The target is L-dopachrome isomerase from Aphidomorpha, the aphids and their relatives. The site considered here is a surface of helices and loops, and the binder is a 63-residue helical minibinder.

Target sequence: MPRLSLDTNLPASKIPLEFLSKGTDVLSDTLGKSHRFCISTVNPGLKMILGNSSEPCGLIQVTSIGSLGPEENKKHIVALTDYVHEATGIPKNKLYVQFQSNLPESTGFIGSTFHQLAIVEKGARLRKYFMP

Starting binder sequence: VSRYEELEEIKKKLKEDPEKYVDQTEEVLAEFDISDKPQTKEERKLGDKVFDLYIKAKKKMKQ

A model of the two together, with the target as the first chain:
């Protein structure tokens, strides 16, 4: 379950109407995860400072099960920082990005963990090879 | 069987008999979601369609 979140002191009126939908597209594309699995949020109007300044700033948070290795994150941080800057006008030097990898056993969907839902013996999937 | 072919098969099954295949669809979608192999654009598009059919099937069964 990929997640994109932006915390910002920008007022809600400064957040484009399409921020979440376009942000989800960027997240899906850079992580290589289906759009439908993604959740995106924005928290505008927060009391925040960065560098001892109340000028526009933001914290971008990204979580996922997989796809957040050190080399992959170099690509992700560029894509997401560029997107947020282009969409909101927040300067790139006023944006932090935080990545957090989640484990399947610690993340849930439809009342089960991903560990429970995704346990399929490779042989079970390959039995189709033997049963036309 | 490729990951794309697996998604196509479950899509077909879910269209034909949604109530029978919702549980199998959940397993296919969960594994696809957490796979350590990046999804192609074609796989993501197909996965989106499978997810949408799954949600429609679940709504129908709740009625």
């Amino acid at each position: 379950m990929p997640r994109l979140s932006l915390d910002t002191n920008l007022p809600a009126s400064k957040i484009p109407l399409e921020f979440l939908s376009k942000g989800t597209d960027v997240l899906s594309d850079t992580l290589g995860k289906s759009h439908r699995f993604c959740i995106s949020t924005v928290n505008p109007g927060l009391k925040m400072i960065l560098g001892n300044s109340s000028e526009p700033c933001g914290l971008i948070q990204v979580t996922s099960i997989g796809s957040l290795g050190p080399e992959e994150n170099k690509k992700h941080i560029v894509a997401l920082t560029d997107y947020v800057h282009e969409a909101t006008g927040i300067p790139k030097n006023k944006l932090y990005v935080q990545f957090q990898s989640n484990l399947p056993e610690s993340t849930g969907f439809i009342g089960s963990t991903f560990h429970q839902l995704a346990i399929v013996e490779k042989g079970a999937r390959l039995r189709k090879y033997f049963m036309p | 069987v490729s990951r794309y072919e697996e998604l196509e098969e479950i899509k077909k099954k879910l269209k034909e008999d949604p109530e029978k295949y919702v549980d199998q669809t959940e397993e296919v979608l969960a594994e696809f979601d957490i796979s350590d192999k990046p999804q192609t654009k074609e796989e993501r598009k197909l996965g989106d369609k499978v997810f949408d059919l799954y949600i429609k099937a679940k709504k129908k069964m709740k009625q």

All structures and binding outcomes here are computed; none has been measured. Each trial mutates the best design so far, called the baseline, and is ranked against it.

Trial 1 makes Lys20Glu, Gln24Glu and Asp33Asn, and the design ranks higher. The starting binder has no reliable placement on the target, but this one does. Binder Asn33 hydrogen-bonds to the backbone of target Met1, bonds through its own backbone to target Lys33, and lies against target Phe37 and Phe114. Binder Glu24 meets target Arg125, while Glu20 finds no lasting partner. A neutral amide may suit aromatic neighbours better than a carboxylate, though no mutation is tested alone. All three are kept.

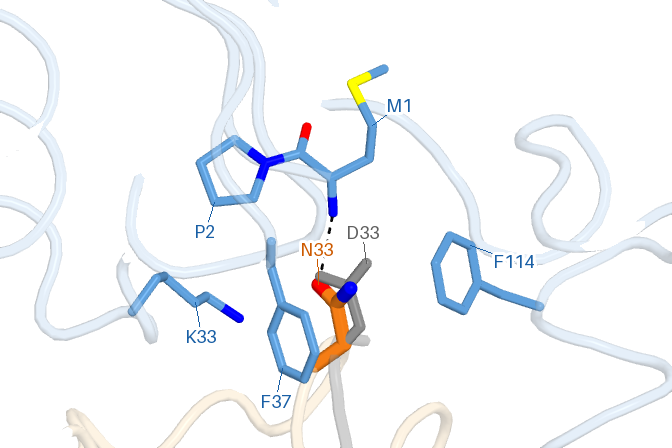
Binder Asp33Asn beside target Met1, Lys33, Phe37 and Phe114, with the old side chain gray, the new one orange and target residues blue. Each close-up shows one of several predicted models, with close polar atoms joined by dashes; only those that persist from model to model count as bonds in the text.

Trial 2, with Leu29Met, Ala30Tyr and Asp48Trp, ranks far lower. In the baseline, binder Leu29 rests on target Phe37, binder Ala30 on target Phe114, Leu117 and Ala118, and binder Asp48 forms a salt bridge with target Arg36. With all three replaced, the binder has no clear position, and the blame cannot be divided.

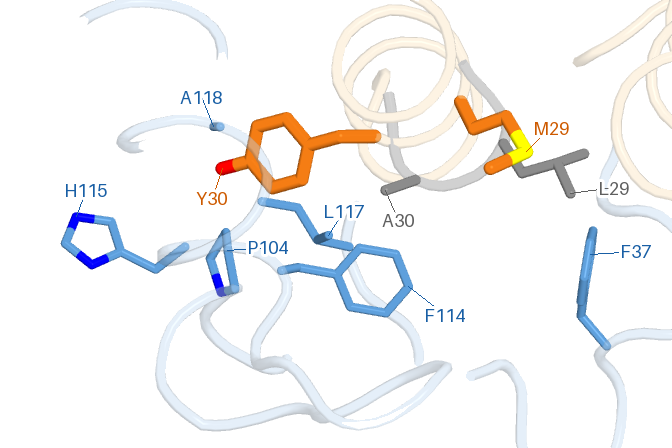
Binder Ala30Tyr and Leu29Met with target Phe37, Phe114, Leu117 and Ala118.

In trial 3, Ala30Val alone ranks far lower. Valine adds only two methyl groups, yet the binder can no longer be placed with confidence. The space against target Phe114, Leu117 and Ala118 probably fits little more than alanine, and valine's branching also suits a helix less well.

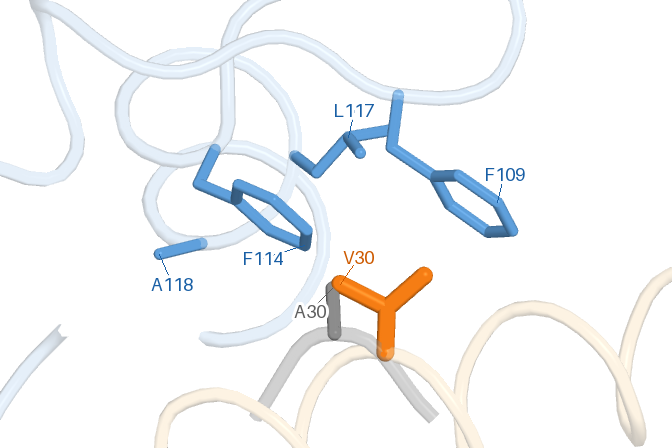
Binder Ala30Val with target Phe114, Leu117 and Ala118.

Trial 4 makes Asp48Leu and ranks far lower. Besides its salt bridge, binder Asp48 hydrogen-bonds to target Ser34 and the backbone of target His35 and Arg36. Leucine has a similar shape but can form none of these bonds, which likely explains why no dependable complex emerges.

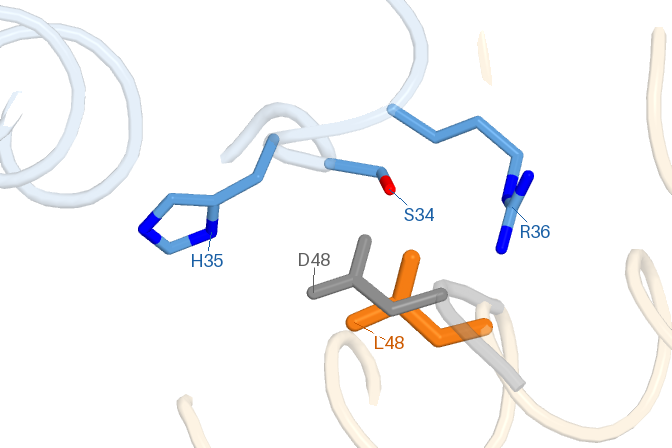
Binder Asp48Leu with target Ser34, His35 and Arg36.

With Leu29Glu, trial 5 ranks lower. The binder's leucine lay against target Phe37, and with glutamate the docking becomes uncertain. Pulling a charge out of water to face a nonpolar ring is a plausible cost.

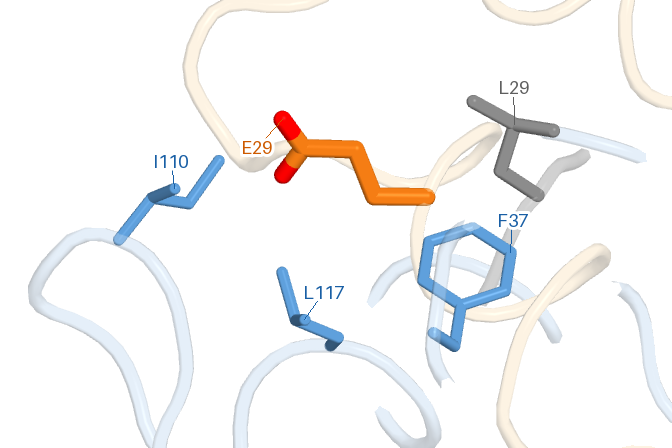
Binder Leu29Glu with target Phe37, Ile110 and Leu117.

Trial 6 introduces Glu27Asn, which ranks higher. The glutamate formed a salt bridge with target Arg125. Asparagine instead hydrogen-bonds to the target's Arg125, Glu121 and Leu117 backbone, and touches its Lys122. Elsewhere, binder Glu6 pairs with target Lys122, and binder Glu31 meets target Ala118 and Lys122. A shorter, neutral side chain may let the helices sit closer without repelling target Glu121. Asn27 joins the baseline.

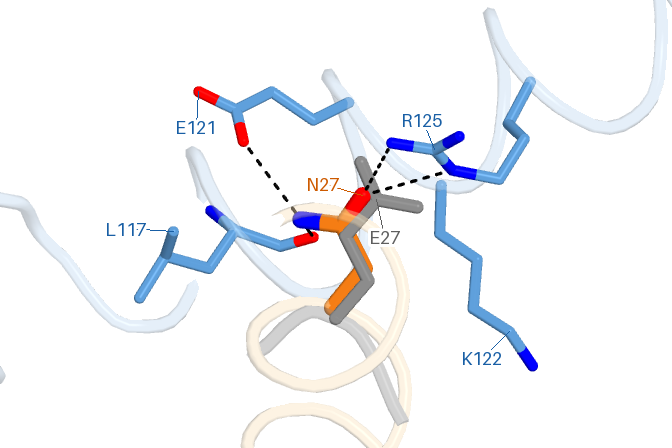
Binder Glu27Asn with target Leu117, Glu121, Lys122 and Arg125.

Glu24Arg, in trial 7, ranks lower. This binder position leaves target Arg125 for a salt bridge with target Glu121. Meanwhile binder Glu6 and Asn27 lose target Lys122, binder Ala30 loses target Ala118, and binder Lys13 nears the like-charged target Lys128. New salt bridges, here and elsewhere, apparently fail to repay the disturbed fit.

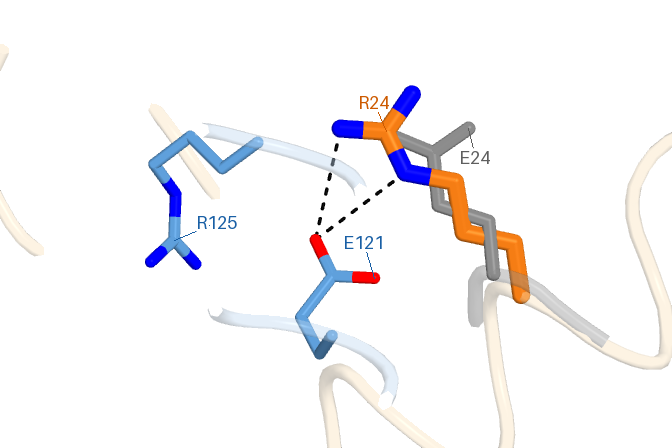
Binder Glu24Arg with target Glu121 and Arg125.

Trial 8 pairs Glu31Ala with Gln39Met and ranks higher. Binder Ala31 stays against target Ala118 and Lys122 but gives up the salt bridge to the lysine. Binder Met39 keeps a backbone hydrogen bond with target Gly32 while shedding glutamine's other contacts. These losses do not explain the gain. Both mutations carry forward.

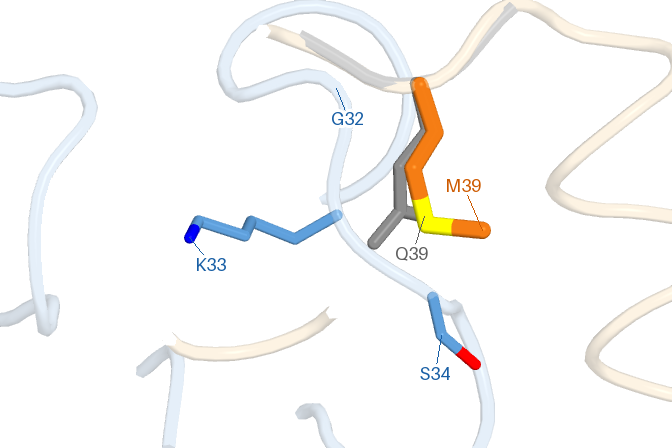
Binder Gln39Met with target Gly32, Lys33 and Ser34.

Trial 9 combines Asn27Glu, Ala30Lys and Met39Phe, and ranks far lower. Binder Glu27 loses the amide's hydrogen bonds and brings its charge close to target Glu121. Binder Lys30 reaches to target Ser112 and the Phe109 backbone, while binder Phe39 preserves the bond with target Gly32. The whole binder shifts, taking its Ala31 off target Ala118 and Lys122. Repulsion at 27 and crowding at 30 would both fit earlier trials.

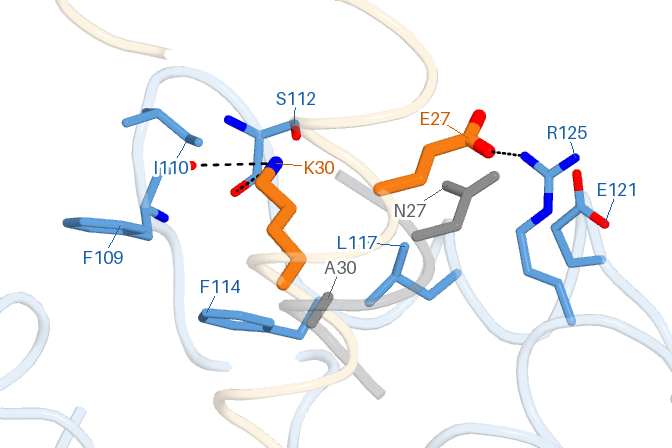
Binder Ala30Lys and Asn27Glu with target Phe109, Ser112, Leu117 and Glu121.

In trial 10, Glu6His ranks about level with the baseline. A salt bridge with target Lys122 gives way to a faint contact with target Leu126, and other packing is both gained and lost. That bridge seems dispensable, but the baseline retains Glu6.

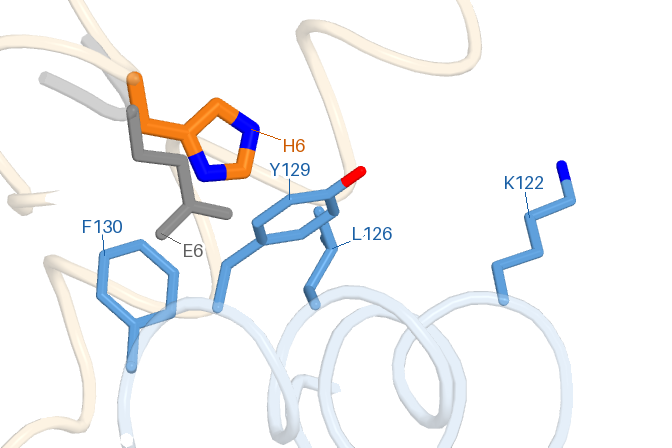
Binder Glu6His with target Lys122 and Leu126.

Ile34Met and Asp48Trp make up trial 11, which ranks far lower. Binder Ile34 had nestled among target Ile65, Pro104, Phe114, Ala118 and Ile119; now there is no trustworthy placement. Losing Asp48 could be enough, as trial 4 suggests, so methionine's share is unknown.

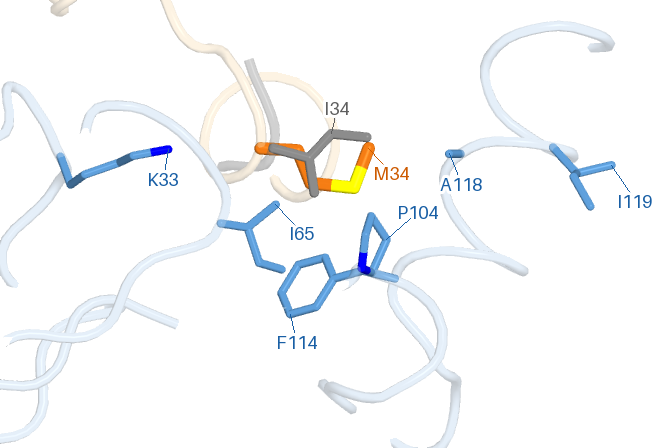
Binder Ile34Met with target Ile65, Pro104, Phe114, Ala118 and Ile119.

Trial 12 makes Val1Pro, Glu24Leu and Asn33Gln, leaving the rank essentially unchanged. Binder position 1 has no stable contact either way, and binder Leu24 touches target Tyr129 as well as Arg125. Binder Gln33 keeps asparagine's contacts and adds a hydrogen bond to the target's Ser34 backbone. The set appears tolerated but is not adopted.

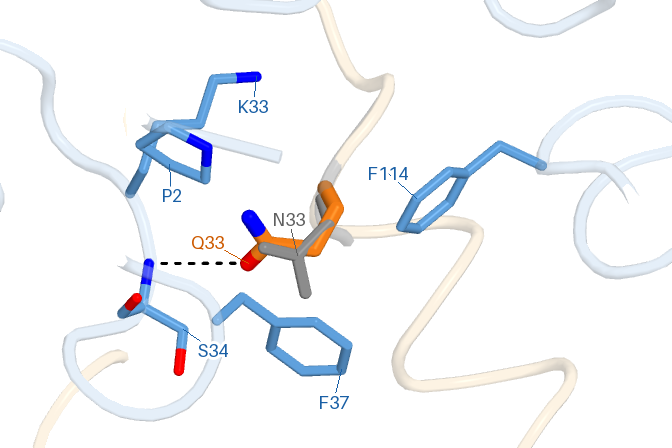
Binder Asn33Gln with target Lys33, Ser34, Phe37 and Phe114.

With Asn27Lys and Ile34Tyr, trial 13 ranks far lower. No convincing complex is predicted. Lysine would bring positive charge near target Lys122 and Arg125, and tyrosine may overfill the hollow that holds binder Ile34. Either could be responsible.

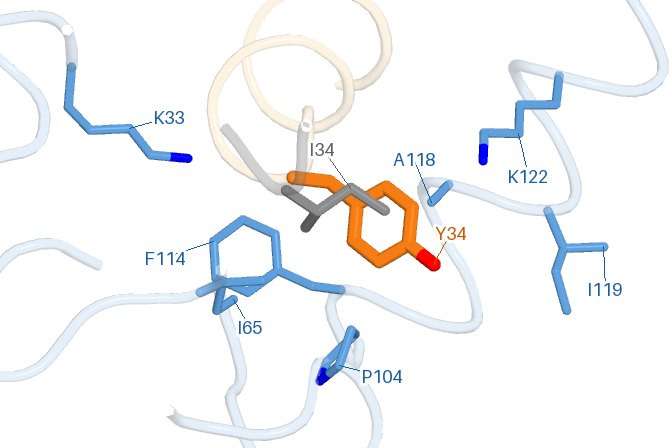
Binder Ile34Tyr with target Ile65, Pro104, Phe114 and Ala118.

Trial 14 brings Asn27Asp, Ile34Leu and Asp36Leu, and ranks far lower. The binder's position is again unresolved. Its Asp36 only grazed target Gly66, Ser67 and Glu72, so suspicion falls more on the other two positions. Aspartate at 27 cannot donate hydrogen bonds as asparagine does, and leucine at 34 branches differently from isoleucine, but neither effect is isolated.

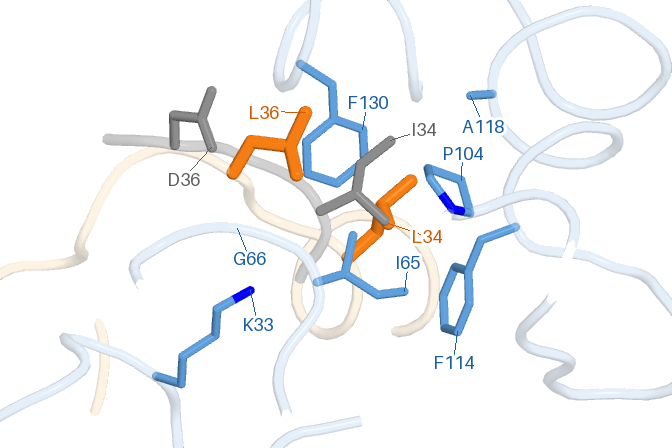
Binder Ile34Leu and Asp36Leu with target Ile65, Gly66, Pro104 and Phe114.

In trial 15, Glu26Ile ranks higher. Glutamate touched target Ile110, whereas isoleucine spans target Ile110 and Leu117, plausibly a better match for this nonpolar patch. Binder Asn33 gains hydrogen bonding to target Ser34, and binder Phe51 reaches target Phe109. Some contacts lapse, including the bridge from binder Glu6 to target Lys122. Ile26 enters the baseline.

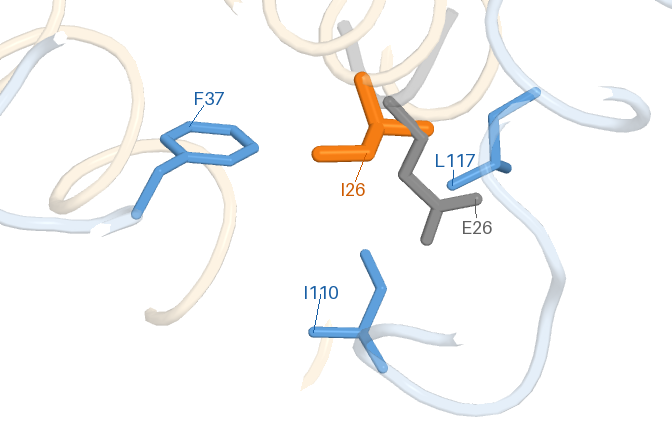
Binder Glu26Ile with target Phe37, Ile110 and Leu117.

Trial 16, Asp23Glu with Asp48Tyr, ranks far lower. Binder position 23 loses only a glancing contact with target Arg125. Binder Tyr48 lies against target His35 and Arg36, but without aspartate's hydrogen bonds or salt bridge, which is the likelier cause.

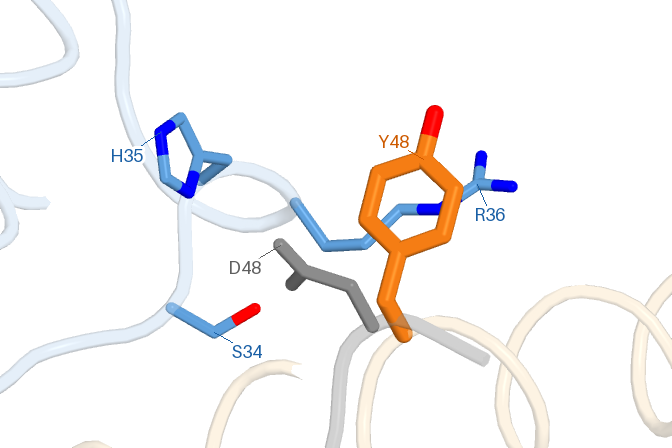
Binder Asp48Tyr with target Ser34, His35 and Arg36.

Pro38Ile and Arg44Lys together rank far lower in trial 17. Binder Ile38 rests on target Gly32, which proline only brushed. Binder Lys44 keeps arginine's links to target Ser28 and Asp29 but no longer touches Ser34. Farther away, binder Asn27 loses its hydrogen bonds to target Glu121 and Arg125. The modest local changes hardly explain the drop; losing either the rigid proline or arginine's broad tip may alter how the binder sits.

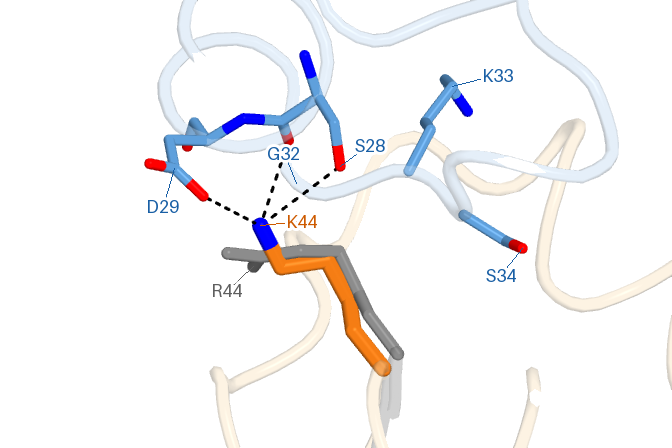
Binder Arg44Lys with target Ser28, Asp29, Gly32, Lys33 and Ser34.

Trial 18 makes Ile26Met and Asp48Trp, and the design ranks far lower. Binder Met26 still covers target Ile110 and Leu117 and adds Phe109. Binder Trp48 merely leans on target Arg36, so the missing polar bonds are again the probable cause.

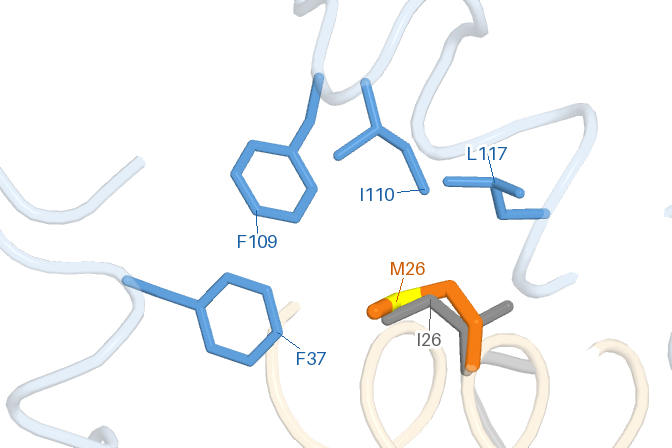
Binder Ile26Met with target Phe109, Ile110 and Leu117.

In trial 19, Leu29Tyr, Ile34Met and Pro38Tyr rank far lower. Binder Tyr29 stays on target Phe37, binder Met34 keeps isoleucine's partners and adds target Phe130, and binder Tyr38 hydrogen-bonds to the target's Asp29 backbone. Yet binder Asn27 loses its bonds to target Glu121 and Arg125, and binder Ala30 leaves target Ala118. The longer side chains may together nudge the helix out of its close fit.

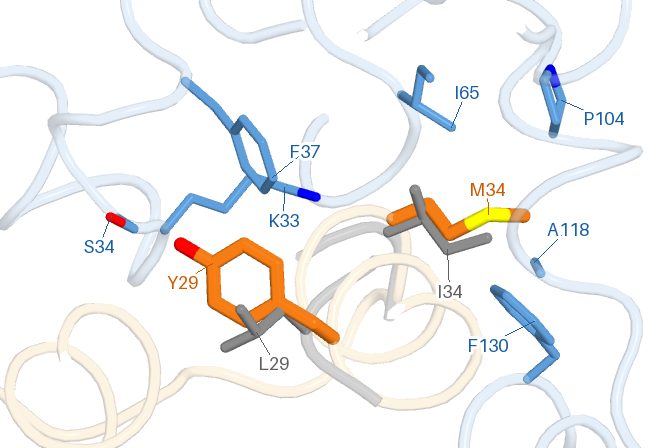
Binder Ile34Met and Leu29Tyr with target Phe37, Ile65, Pro104, Ala118 and Phe130.

The best design is the one from trial 15. It carries Lys20Glu, Gln24Glu, Glu26Ile, Glu27Asn, Glu31Ala, Asp33Asn and Gln39Met, ranks far higher than the start, and has a confidently predicted interface.

Final binder sequence: VSRYEELEEIKKKLKEDPEEYVDETINVLAAFNISDKPMTKEERKLGDKVFDLYIKAKKKMKQ

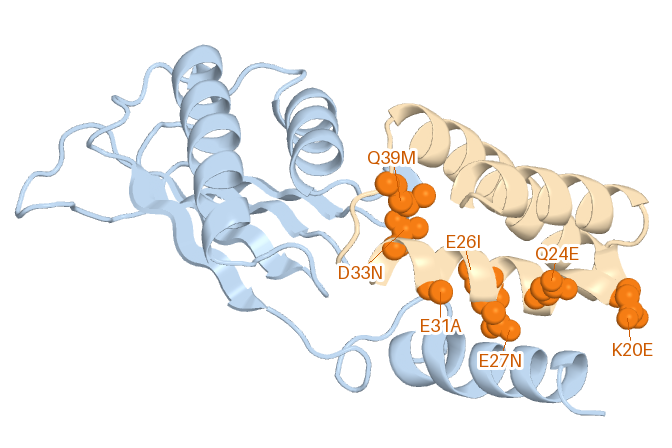
The whole final complex, with the target pale blue, the binder pale orange and side chains that differ from the start as orange spheres.

Against this target, the predictions favor a binder whose second helix fits closely onto the nonpolar surface. That means isoleucine at 26 for target Ile110 and Leu117, leucine at 29 for target Phe37, and a small alanine at 30 against target Phe114, Leu117 and Ala118. Isoleucine at 34 fills the hollow by target Ile65 and Pro104, although its replacements were only tried alongside other mutations. Neutral amides suit the polar edges: asparagine at 27 for target Glu121 and Arg125 and, less certainly, asparagine or glutamine at 33 by target Lys33 and Ser34.

On the binder's third helix, the predictions favor aspartate at 48, bonded to target Ser34, His35 and Arg36; every design lacking it ranks far lower. Binder Arg44, paired with target Asp29, and the nearby loop's Pro38 are best retained, though they were never changed singly. Binder Phe51, Asp52 and Tyr54 add modelled contacts that remain untested. The changes to avoid are bulk at binder position 30, negative charge at 27 or 29, arginine at 24, and any trade of Asp48's polar bonds for hydrophobic packing.